A surface that mixes greasy side chains, charged groups and polar backbone poses an awkward chemical problem. Burying the greasy parts pays off, but every polar group stripped of its water needs a new partner. That was the problem posed by the DAGKc domain of K06A1.6, a putative diacylglycerol kinase from Caenorhabditis elegans.

The target sequence: GPSQPLLVFVNPKSGGNKGSKALHTLCWLLNPRQVFDITSLKGPKFGLEMFRKVVTQLRILVCGGDGTVGWVLSTLDNLNWPAYPPMAIMPLGTGNDLARCMGWGGVFSDEPISQLMQAILHETIVTHLDRWRIDVEP

The starting design, a 66-residue minibinder: MILRLRRVDIYLPSLRPRVNDNIIFEDPDGELIVHTIPKIPGESDAERRARVERIVREILRERAAQ

Predicted structure:
Amino acid sequence: GPSQPLLVFVNPKSGGNKGSKALHTLCWLLNPRQVFDITSLKGPKFGLEMFRKVVTQLRILVCGGDGTVGWVLSTLDNLNWPAYPPMAIMPLGTGNDLARCMGWGGVFSDEPISQLMQAILHETIVTHLDRWRIDVEP
Amino acid sequence: MILRLRRVDIYLPSLRPRVNDNIIFEDPDGELIVHTIPKIPGESDAERRARVERIVREILRERAAQ
């Protein structure tokens, strides 16, 4: 059947070795051209632009903590895409509040990454989440 | 100093329905902050915005005092 393109960002420094191991495993399970070390190329912009033409079908997996998710979100803020692709989270950081709130868990488990992929592709509900920006004026 | 809050809706997959609301905001230093608040039945959008704004201002004040 038709594939849903999946774009993956990994912070390899998250959780000690956990990020690097996740990056390696995901490159093995997926096409390595879908998997990006978010610390390379000065952030997620390059990977996002490579998938610009499939935005309406795209799903994003962010592997890291709240800071990594924030980096992807702020980058998307500046791209003027017609919509934000749905995002799933693998909680690798020391702060994983968003992953916990969205049902992905607040800590990394030893569950196989292939099971996480199955959940992302087949077992999720796409929801809207309020996000607020704070603008500071002198 | 003047703080302005701008609402930005985003799409996120979830494994299950949520029972609480969450405030997601980026502080002026770029740090993503997630704060869980209760849902209030019957609350209008304007009432919710005012409540969220008060909560965010309190969080920012507490962080500035550290």
């Amino acid at each position: 059947g038709p594939s849903q393109p999946l774009l993956v960002f990994v912070n390899p420094k998250s959780g000690g070795n956990k990020g690097s191991k996740a990056l390696h495993t995901l490159c093995w399970l997926l096409n390595p051209r879908q998997v990006f070390d978010i610390t390379s190329l000065k952030g997620p912009k390059f990977g996002l632009e490579m998938f610009r033409k499939v935005v309406t079908q795209l799903r994003i997996l962010v592997c890291g903590g709240d800071g990594t998710v924030g980096w992807v979100l702020s980058t998307l803020d500046n791209l003027n895409w017609p919509a934000y692709p749905p995002m799933a989270i693998m909680p690798l950081g020391t702060g994983n509040d968003l992953a916990r709130c969205m049902g992905w868990g607040g800590v990394f488990s030893d569950e196989p990454i292939s099971q996480l992929m199955q959940a992302i592709l087949h077992e999720t509900i796409v929801t809207h989440l309020d996000r607020w920006r704070i603008d500071v004026e002198p | 100093m003047i703080l302005r809050l701008r609402r930005v809706d985003i799409y996120l997959p979830s494994l299950r329905p949520r029972v609480n609301d969450n405030i997601i905001f980026e502080d002026p230093d770029g740090e993503l902050i997630v704060h869980t608040i209760p849902k209030i039945p019957g609350e209008s959008d304007a009432e919710r915005r005012a409540r969220v704004e008060r909560i965010v201002r309190e969080i920012l004040r507490e962080r500035a005092a550290q």

All structures and binding changes here came from computer prediction, with nothing measured at the bench. A script chose the substitutions, and each mutant was built on and compared with the best design so far, called the parent sequence.

## Mutant 1: positions 7, 15 and 22

The first mutant, p.Arg7Ile/p.Leu15Tyr/p.Asn22Met, altered the binder's first two strands and a loop. The starting design could not be placed reliably on the target, so the old residues had no known contacts. With these substitutions in the binder, predicted affinity roughly held, and the parent sequence stayed. No dependable binding mode emerged.

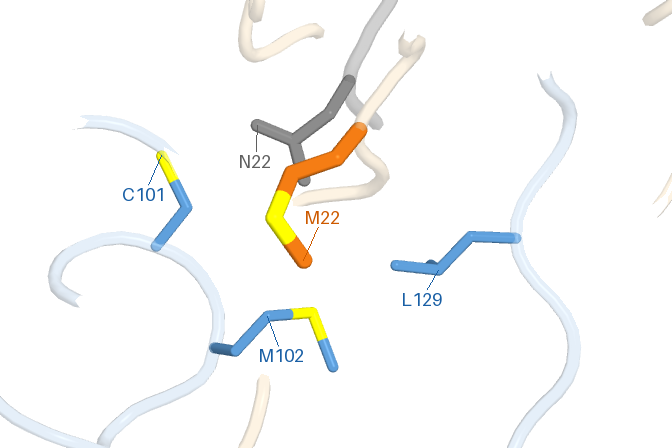
The p.Asn22Met substitution, with the old side chain in gray, the new one in orange, and target residues Cys101, Met102 and Leu129 in blue. Only one of the repeated predictions is pictured each time, with dashes for its possible hydrogen bonds; the discussion ignores those that don't recur across predictions.

## Mutant 2: three aromatic rings

Next, p.Arg6Trp/p.Val8Trp/p.Ile24Tyr put large rings at three binder strand positions with no established partners. Predicted affinity went down. Placement remained uncertain, so contacts could not explain why.

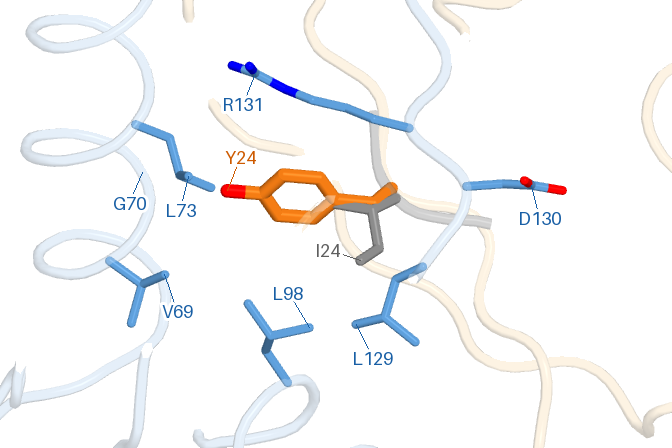
The p.Ile24Tyr substitution beside target residues including Leu73, Leu98 and Leu129.

## Mutant 3: four strand positions

In p.Asp9Lys/p.Tyr11Asn/p.Ser14Leu/p.Ile24Val, a charge reversal accompanied three changes in size or polarity, again at residues without assigned contacts. The computed verdict was that binding weakened. There was still no trustworthy interface to interpret.

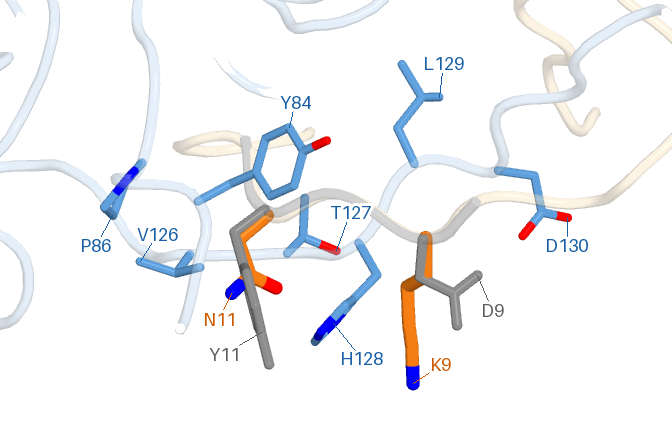
The p.Asp9Lys/p.Tyr11Asn substitutions near target Tyr84, Pro86, His128 and Asp130.

## Mutant 4: along the first strand

The p.Leu3Ile/p.Tyr11Pro/p.Leu12Met mutant changed three residues of the binder's first strand, whose partners were unknown. Against the parent sequence, it was predicted to be about equivalent and was not kept. Its position on the target was also unresolved.

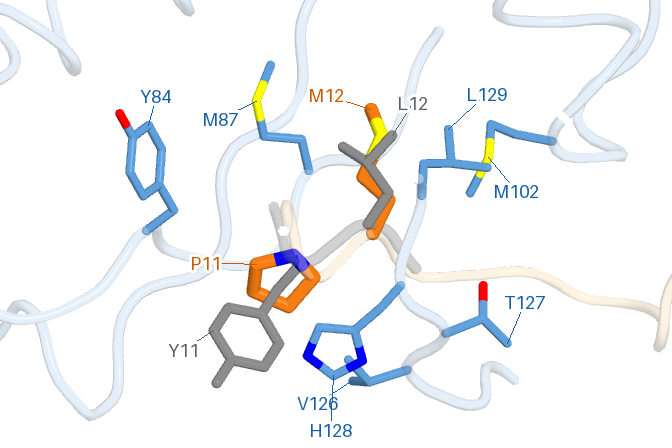
The p.Tyr11Pro/p.Leu12Met substitutions with target Tyr84, Met87, Met102 and Leu129.

## Mutant 5: first and third strands

With p.Arg6Thr/p.Ile10Glu/p.Leu12Phe/p.Val34Pro, four more residues without defined contacts were replaced. Relative to the parent sequence, modelled binding deteriorated. A charge in place of isoleucine, or proline within a strand, may have been costly, but no reliable complex was available to check.

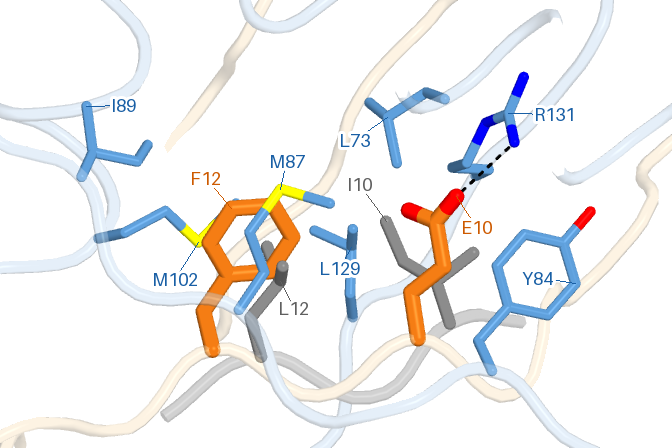
The p.Ile10Glu/p.Leu12Phe substitutions among target Leu73, Tyr84, Met87 and Met102.

## Mutant 6: positions 10 and 15

The pair p.Ile10Val/p.Leu15Arg trimmed a strand residue and charged a loop residue, neither with known partners. Once both were in the binder, predicted affinity rose, and this mutant became the parent sequence.

A credible complex now appeared, with the binder's first strand hydrogen bonded along a target strand. Binder Val10 paired backbones with target Thr127 and rested against Met102 and Leu129, while binder Arg15 only grazed target Glu123. Removing a greasy loop residue may have helped settle the arrangement, but neither substitution was tested alone.

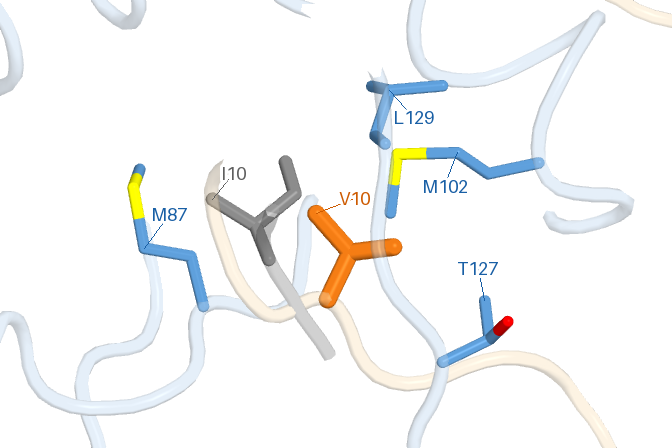
The p.Ile10Val substitution near target Met87, Met102, Thr127 and Leu129, with the old binder superimposed on the new pose.

## Mutant 7: two prolines

The substitutions p.Ile2Pro/p.Tyr11Pro both fell in that strand. Binder Ile2 had paired backbones with target Asp135. Binder Tyr11 had hydrogen bonded to target Met87 and Trp104 while lying among Arg59, Pro86, Ala88, Thr124 and Val126.

Predicted affinity dropped, and the binder could no longer be placed with confidence. Proline has no backbone NH and restricts the chain's shape, so one or both prolines probably disrupted this particular strand pairing.

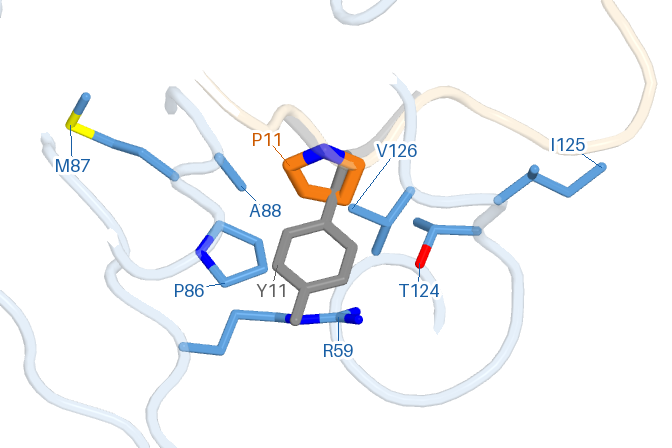
The p.Tyr11Pro substitution with target Arg59, Pro86, Met87 and Thr124.

## Mutant 8: positions 9 and 32

Before p.Asp9His/p.Leu32Asn, binder Asp9 hydrogen bonded to target Met87 and His128, and binder Leu32 touched target Asp66, Val69 and Gly70. The change was computed to be roughly neutral for binding, so the parent sequence stayed.

His9 kept both bonds and added one to the backbone of target Tyr84, whereas Asn32 reached only Gly70. A gain and a loss may have cancelled.

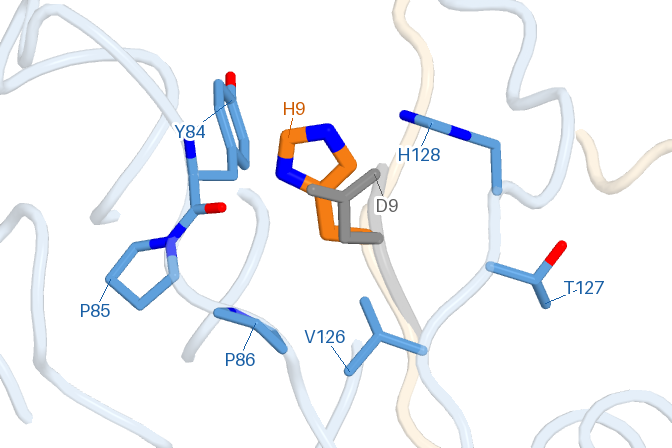
The p.Asp9His substitution beside target Tyr84, Pro86 and His128.

## Mutant 9: positions 6, 10 and 11

Then came p.Arg6Glu/p.Val10Ile/p.Tyr11Met. Binder Arg6 had paired backbones with target Arg131, Val10 had touched target Met102 and Leu129, and Tyr11 had occupied the site around target Pro86 and Ala88. Against the parent sequence, predicted binding was far better, and all three substitutions were carried forward.

Glu6 kept its backbone bond and formed a salt bridge with target Arg133. The restored Ile10 also reached target Met87, and Met11 retained most of the tyrosine's neighbors. Charge matching, fuller packing and a more flexible side chain could each have contributed, despite some contacts lost by the binder's second strand.

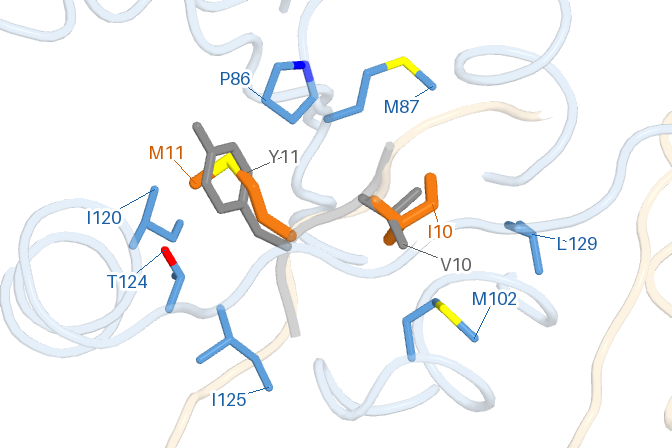
The p.Val10Ile/p.Tyr11Met substitutions among target Pro86, Met87, Met102 and Leu129.

## Mutant 10: positions 6 and 28

The p.Glu6Thr/p.Pro28Gln mutant replaced the salt-bridging glutamate and a loop proline with no consistent target contact. Relative to the parent sequence, modelled binding was about unchanged, and the mutant was set aside.

Thr6 lost the salt bridge but added a hydrogen bond to the backbone of target Arg131, and Gln28 touched target Ile134. Either these contacts compensated or the bridge alone was worth little.

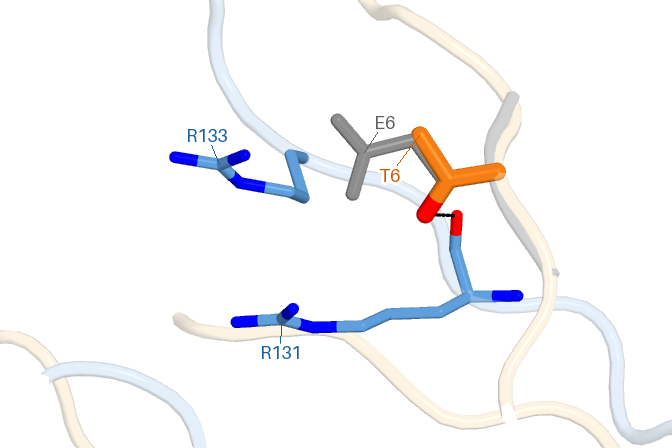
The p.Glu6Thr substitution with target Arg131 and Arg133.

## Mutant 11: two leucines

In p.Pro13Leu/p.Arg15Leu, the outgoing proline had lain against target Gly103 and Trp104, and the arginine had formed a salt bridge with target Glu123. With both leucines in the binder, predicted affinity fell.

The strand slid by two residues. Binder Leu13 took over Met11's site, Leu15 met target Gly103, Trp104 and Phe108, and binder Arg4 replaced Ile2 opposite target Asp135. Leucine may have fitted the site less well than methionine, or the lost charge may have mattered.

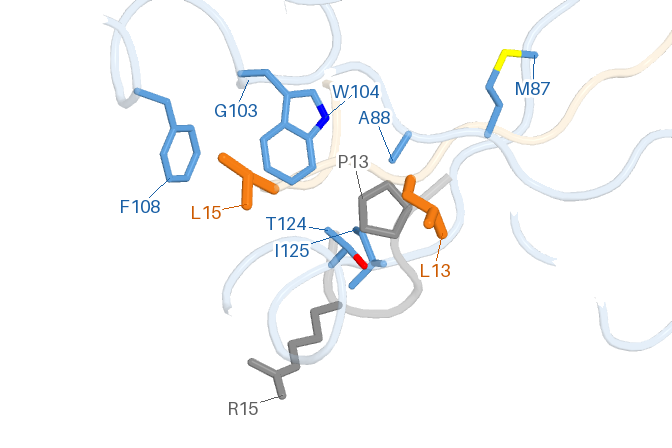
The p.Pro13Leu/p.Arg15Leu substitutions near target Met87, Ala88, Trp104 and Phe108, with the old binder superimposed on the new pose.

## Mutant 12: positions 8, 11, 13 and 14

The p.Val8Thr/p.Met11Pro/p.Pro13Met/p.Ser14Ala mutant swapped a methionine and a proline alongside two smaller changes. On the target, Val8 had touched Leu129 and Arg131, Met11 the site around Ala88, Pro13 Gly103 and Trp104, and Ser14 Glu123 and Thr124. Predicted affinity went up, making this the new parent sequence.

Again the strand moved by two residues. Met13 filled the former Met11 site and reached target Ile120. Pro11 lay against target Tyr84, Pro86 and His128, with a backbone bond to Met87, presumably through its own carbonyl. Thr8 and Ala14 paired backbones with target Arg131 and Ile125, respectively. The new alignment probably accommodated proline while keeping methionine in the same site, although the four substitutions were not separated.

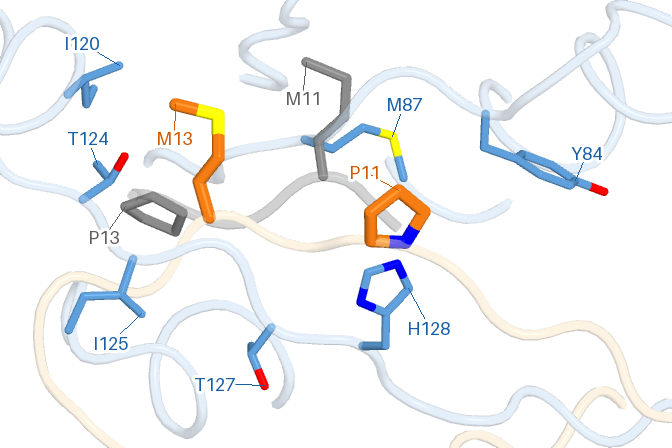
The p.Met11Pro/p.Pro13Met substitutions near target Tyr84, Met87, Ile120 and His128, with the old binder superimposed on the new pose.

## Mutant 13: positions 28 and 36

The residues replaced in p.Pro28Gln/p.Thr36Glu had only brushed target Ile134 and Cys101, respectively. The prediction judged the pair destabilizing for binding.

Gln28 hydrogen bonded to the backbone of target Val136, and Glu36 formed a salt bridge with target Arg100. Among other rearrangements, binder Glu6 lost its bridge to Arg133 and binder Ile10 its contact with Tyr84. New polar contacts at the margins may not have repaid the disturbance along the first strand.

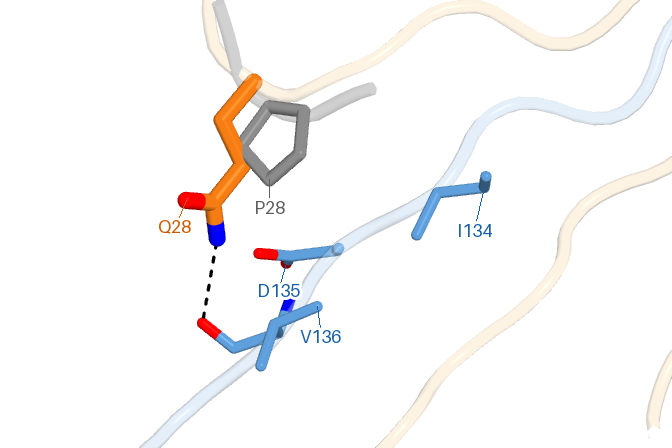
The p.Pro28Gln substitution beside target Ile134, Asp135 and Val136.

## Mutant 14: positions 6, 14 and 22

Before p.Glu6Arg/p.Ala14Ser/p.Asn22Asp, binder Glu6 bridged to target Arg133, Ala14 touched target Met102, and Asn22 touched target Cys101 and Leu129. Compared with the parent sequence, predicted binding was far worse.

Arg6 found a salt bridge with target Asp135 but put a positive charge beside Arg133. Ser14 added a hydrogen bond to the Met102 backbone, and Asp22 lost Leu129. Repulsion and extra polarity near a greasy patch were both plausible causes.

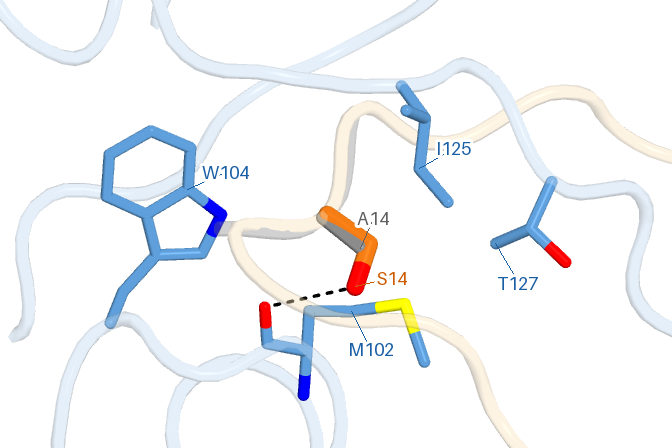
The p.Ala14Ser substitution with target Met102, Trp104, Ile125 and Thr127.

## Mutant 15: loop and helix

The p.Arg18Leu/p.Arg49Val/p.Leu60Trp mutant reached into the binder's helix. Loop residue Arg18 had touched target Met102 and Leu129 and hydrogen bonded to Thr127. In the helix, Arg49 had leaned on target Trp132, and Leu60 had skimmed target Val136. Relative to the parent sequence, modelled binding deteriorated sharply.

Leu18 lost the hydrogen bond and Leu129, and Val49 scarcely reached Trp132, although Trp60 settled against target Ile134 and Val136. The arginines probably offered a combination of reach and polarity that shorter, greasy side chains could not match.

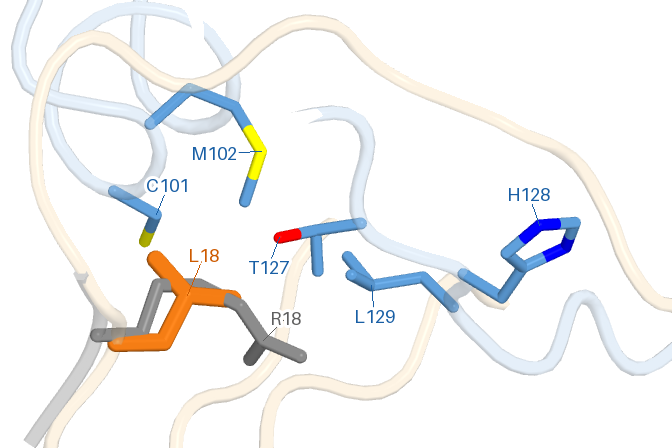
The p.Arg18Leu substitution near target Met102, Thr127 and Leu129.

## Mutant 16: positions 3 and 12

In p.Leu3Ile/p.Leu12Met, the first leucine had made only glancing contact with target Ile134 through Val136. The second had sat among target Met87, Met102 and Leu129, pairing backbones with Thr127. With these substitutions in the binder, predicted affinity fell steeply.

Ile3 remained marginal, while Met12 kept the leucine's partners and added target Ile89 and Leu98. Elsewhere, binder Glu6 lost its salt bridge and binder Arg18 its contact with Leu129, while other contacts formed. These changes did not clearly explain so large a drop, though crowding by methionine was possible.

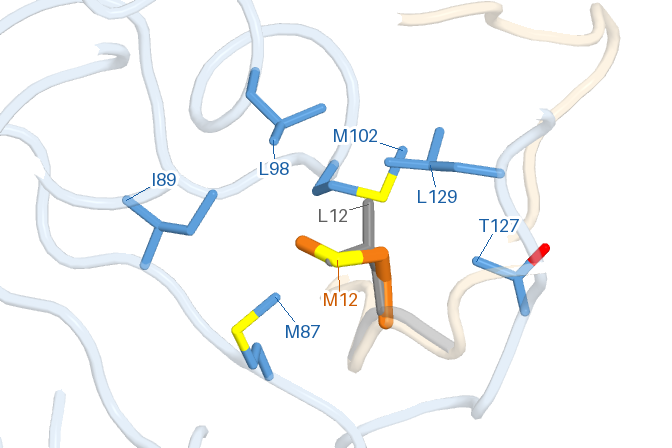
The p.Leu12Met substitution among target Met87, Ile89, Leu98, Met102 and Leu129.

## What the predictions favored

The best design overall was mutant 12, whose predicted binding was far better than that of the starting design. Its net changes were p.Arg6Glu/p.Val8Thr/p.Tyr11Pro/p.Pro13Met/p.Ser14Ala/p.Leu15Arg.

Its sequence: MILRLERTDIPLMARRPRVNDNIIFEDPDGELIVHTIPKIPGESDAERRARVERIVREILRERAAQ

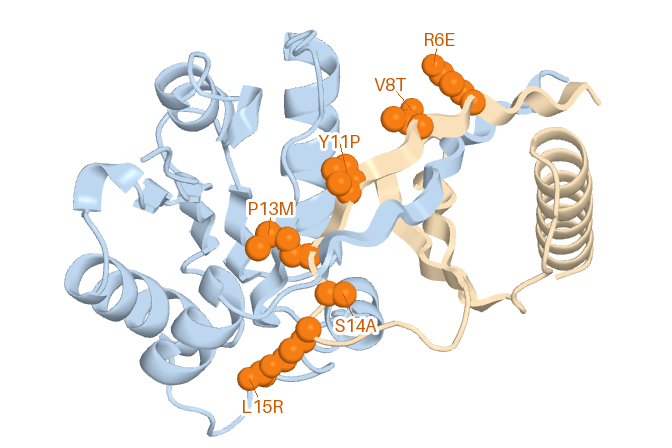
The whole final complex, with the target in pale blue, the binder in pale orange, and side chains that differ from the start as orange spheres.

The predictions favored a long binder strand pairing backbones with the target from Ile125 to Glu137, supported by a second strand whose Ile24 and Glu26 bonded to target Asp130, Trp132 and Ile134. The central side chains were nonpolar: Ile10 against target Leu73 and Tyr84, Pro11 against target Pro86, Leu12 among target Met87, Met102 and Leu129, and Met13 beside target Ala88 and Ile120, followed by a small Ala14.

Around this core, the favored design used long polar side chains. Binder Glu6 faced target Arg133, though a mutant with threonine there did about as well in the earlier alignment. Binder Arg15, Arg18 and Arg49 reached target Glu111, Thr127 and Trp132, respectively.

The predictions disfavored combinations that restored a positive charge at binder position 6, made those arginines greasy, or put methionine at position 12 of the final alignment. Proline seemed to suit the pairing strand only where the alignment allowed for it. Because every mutant carried several substitutions, these preferences remained inferences, and new contacts alone were a poor guide to predicted affinity.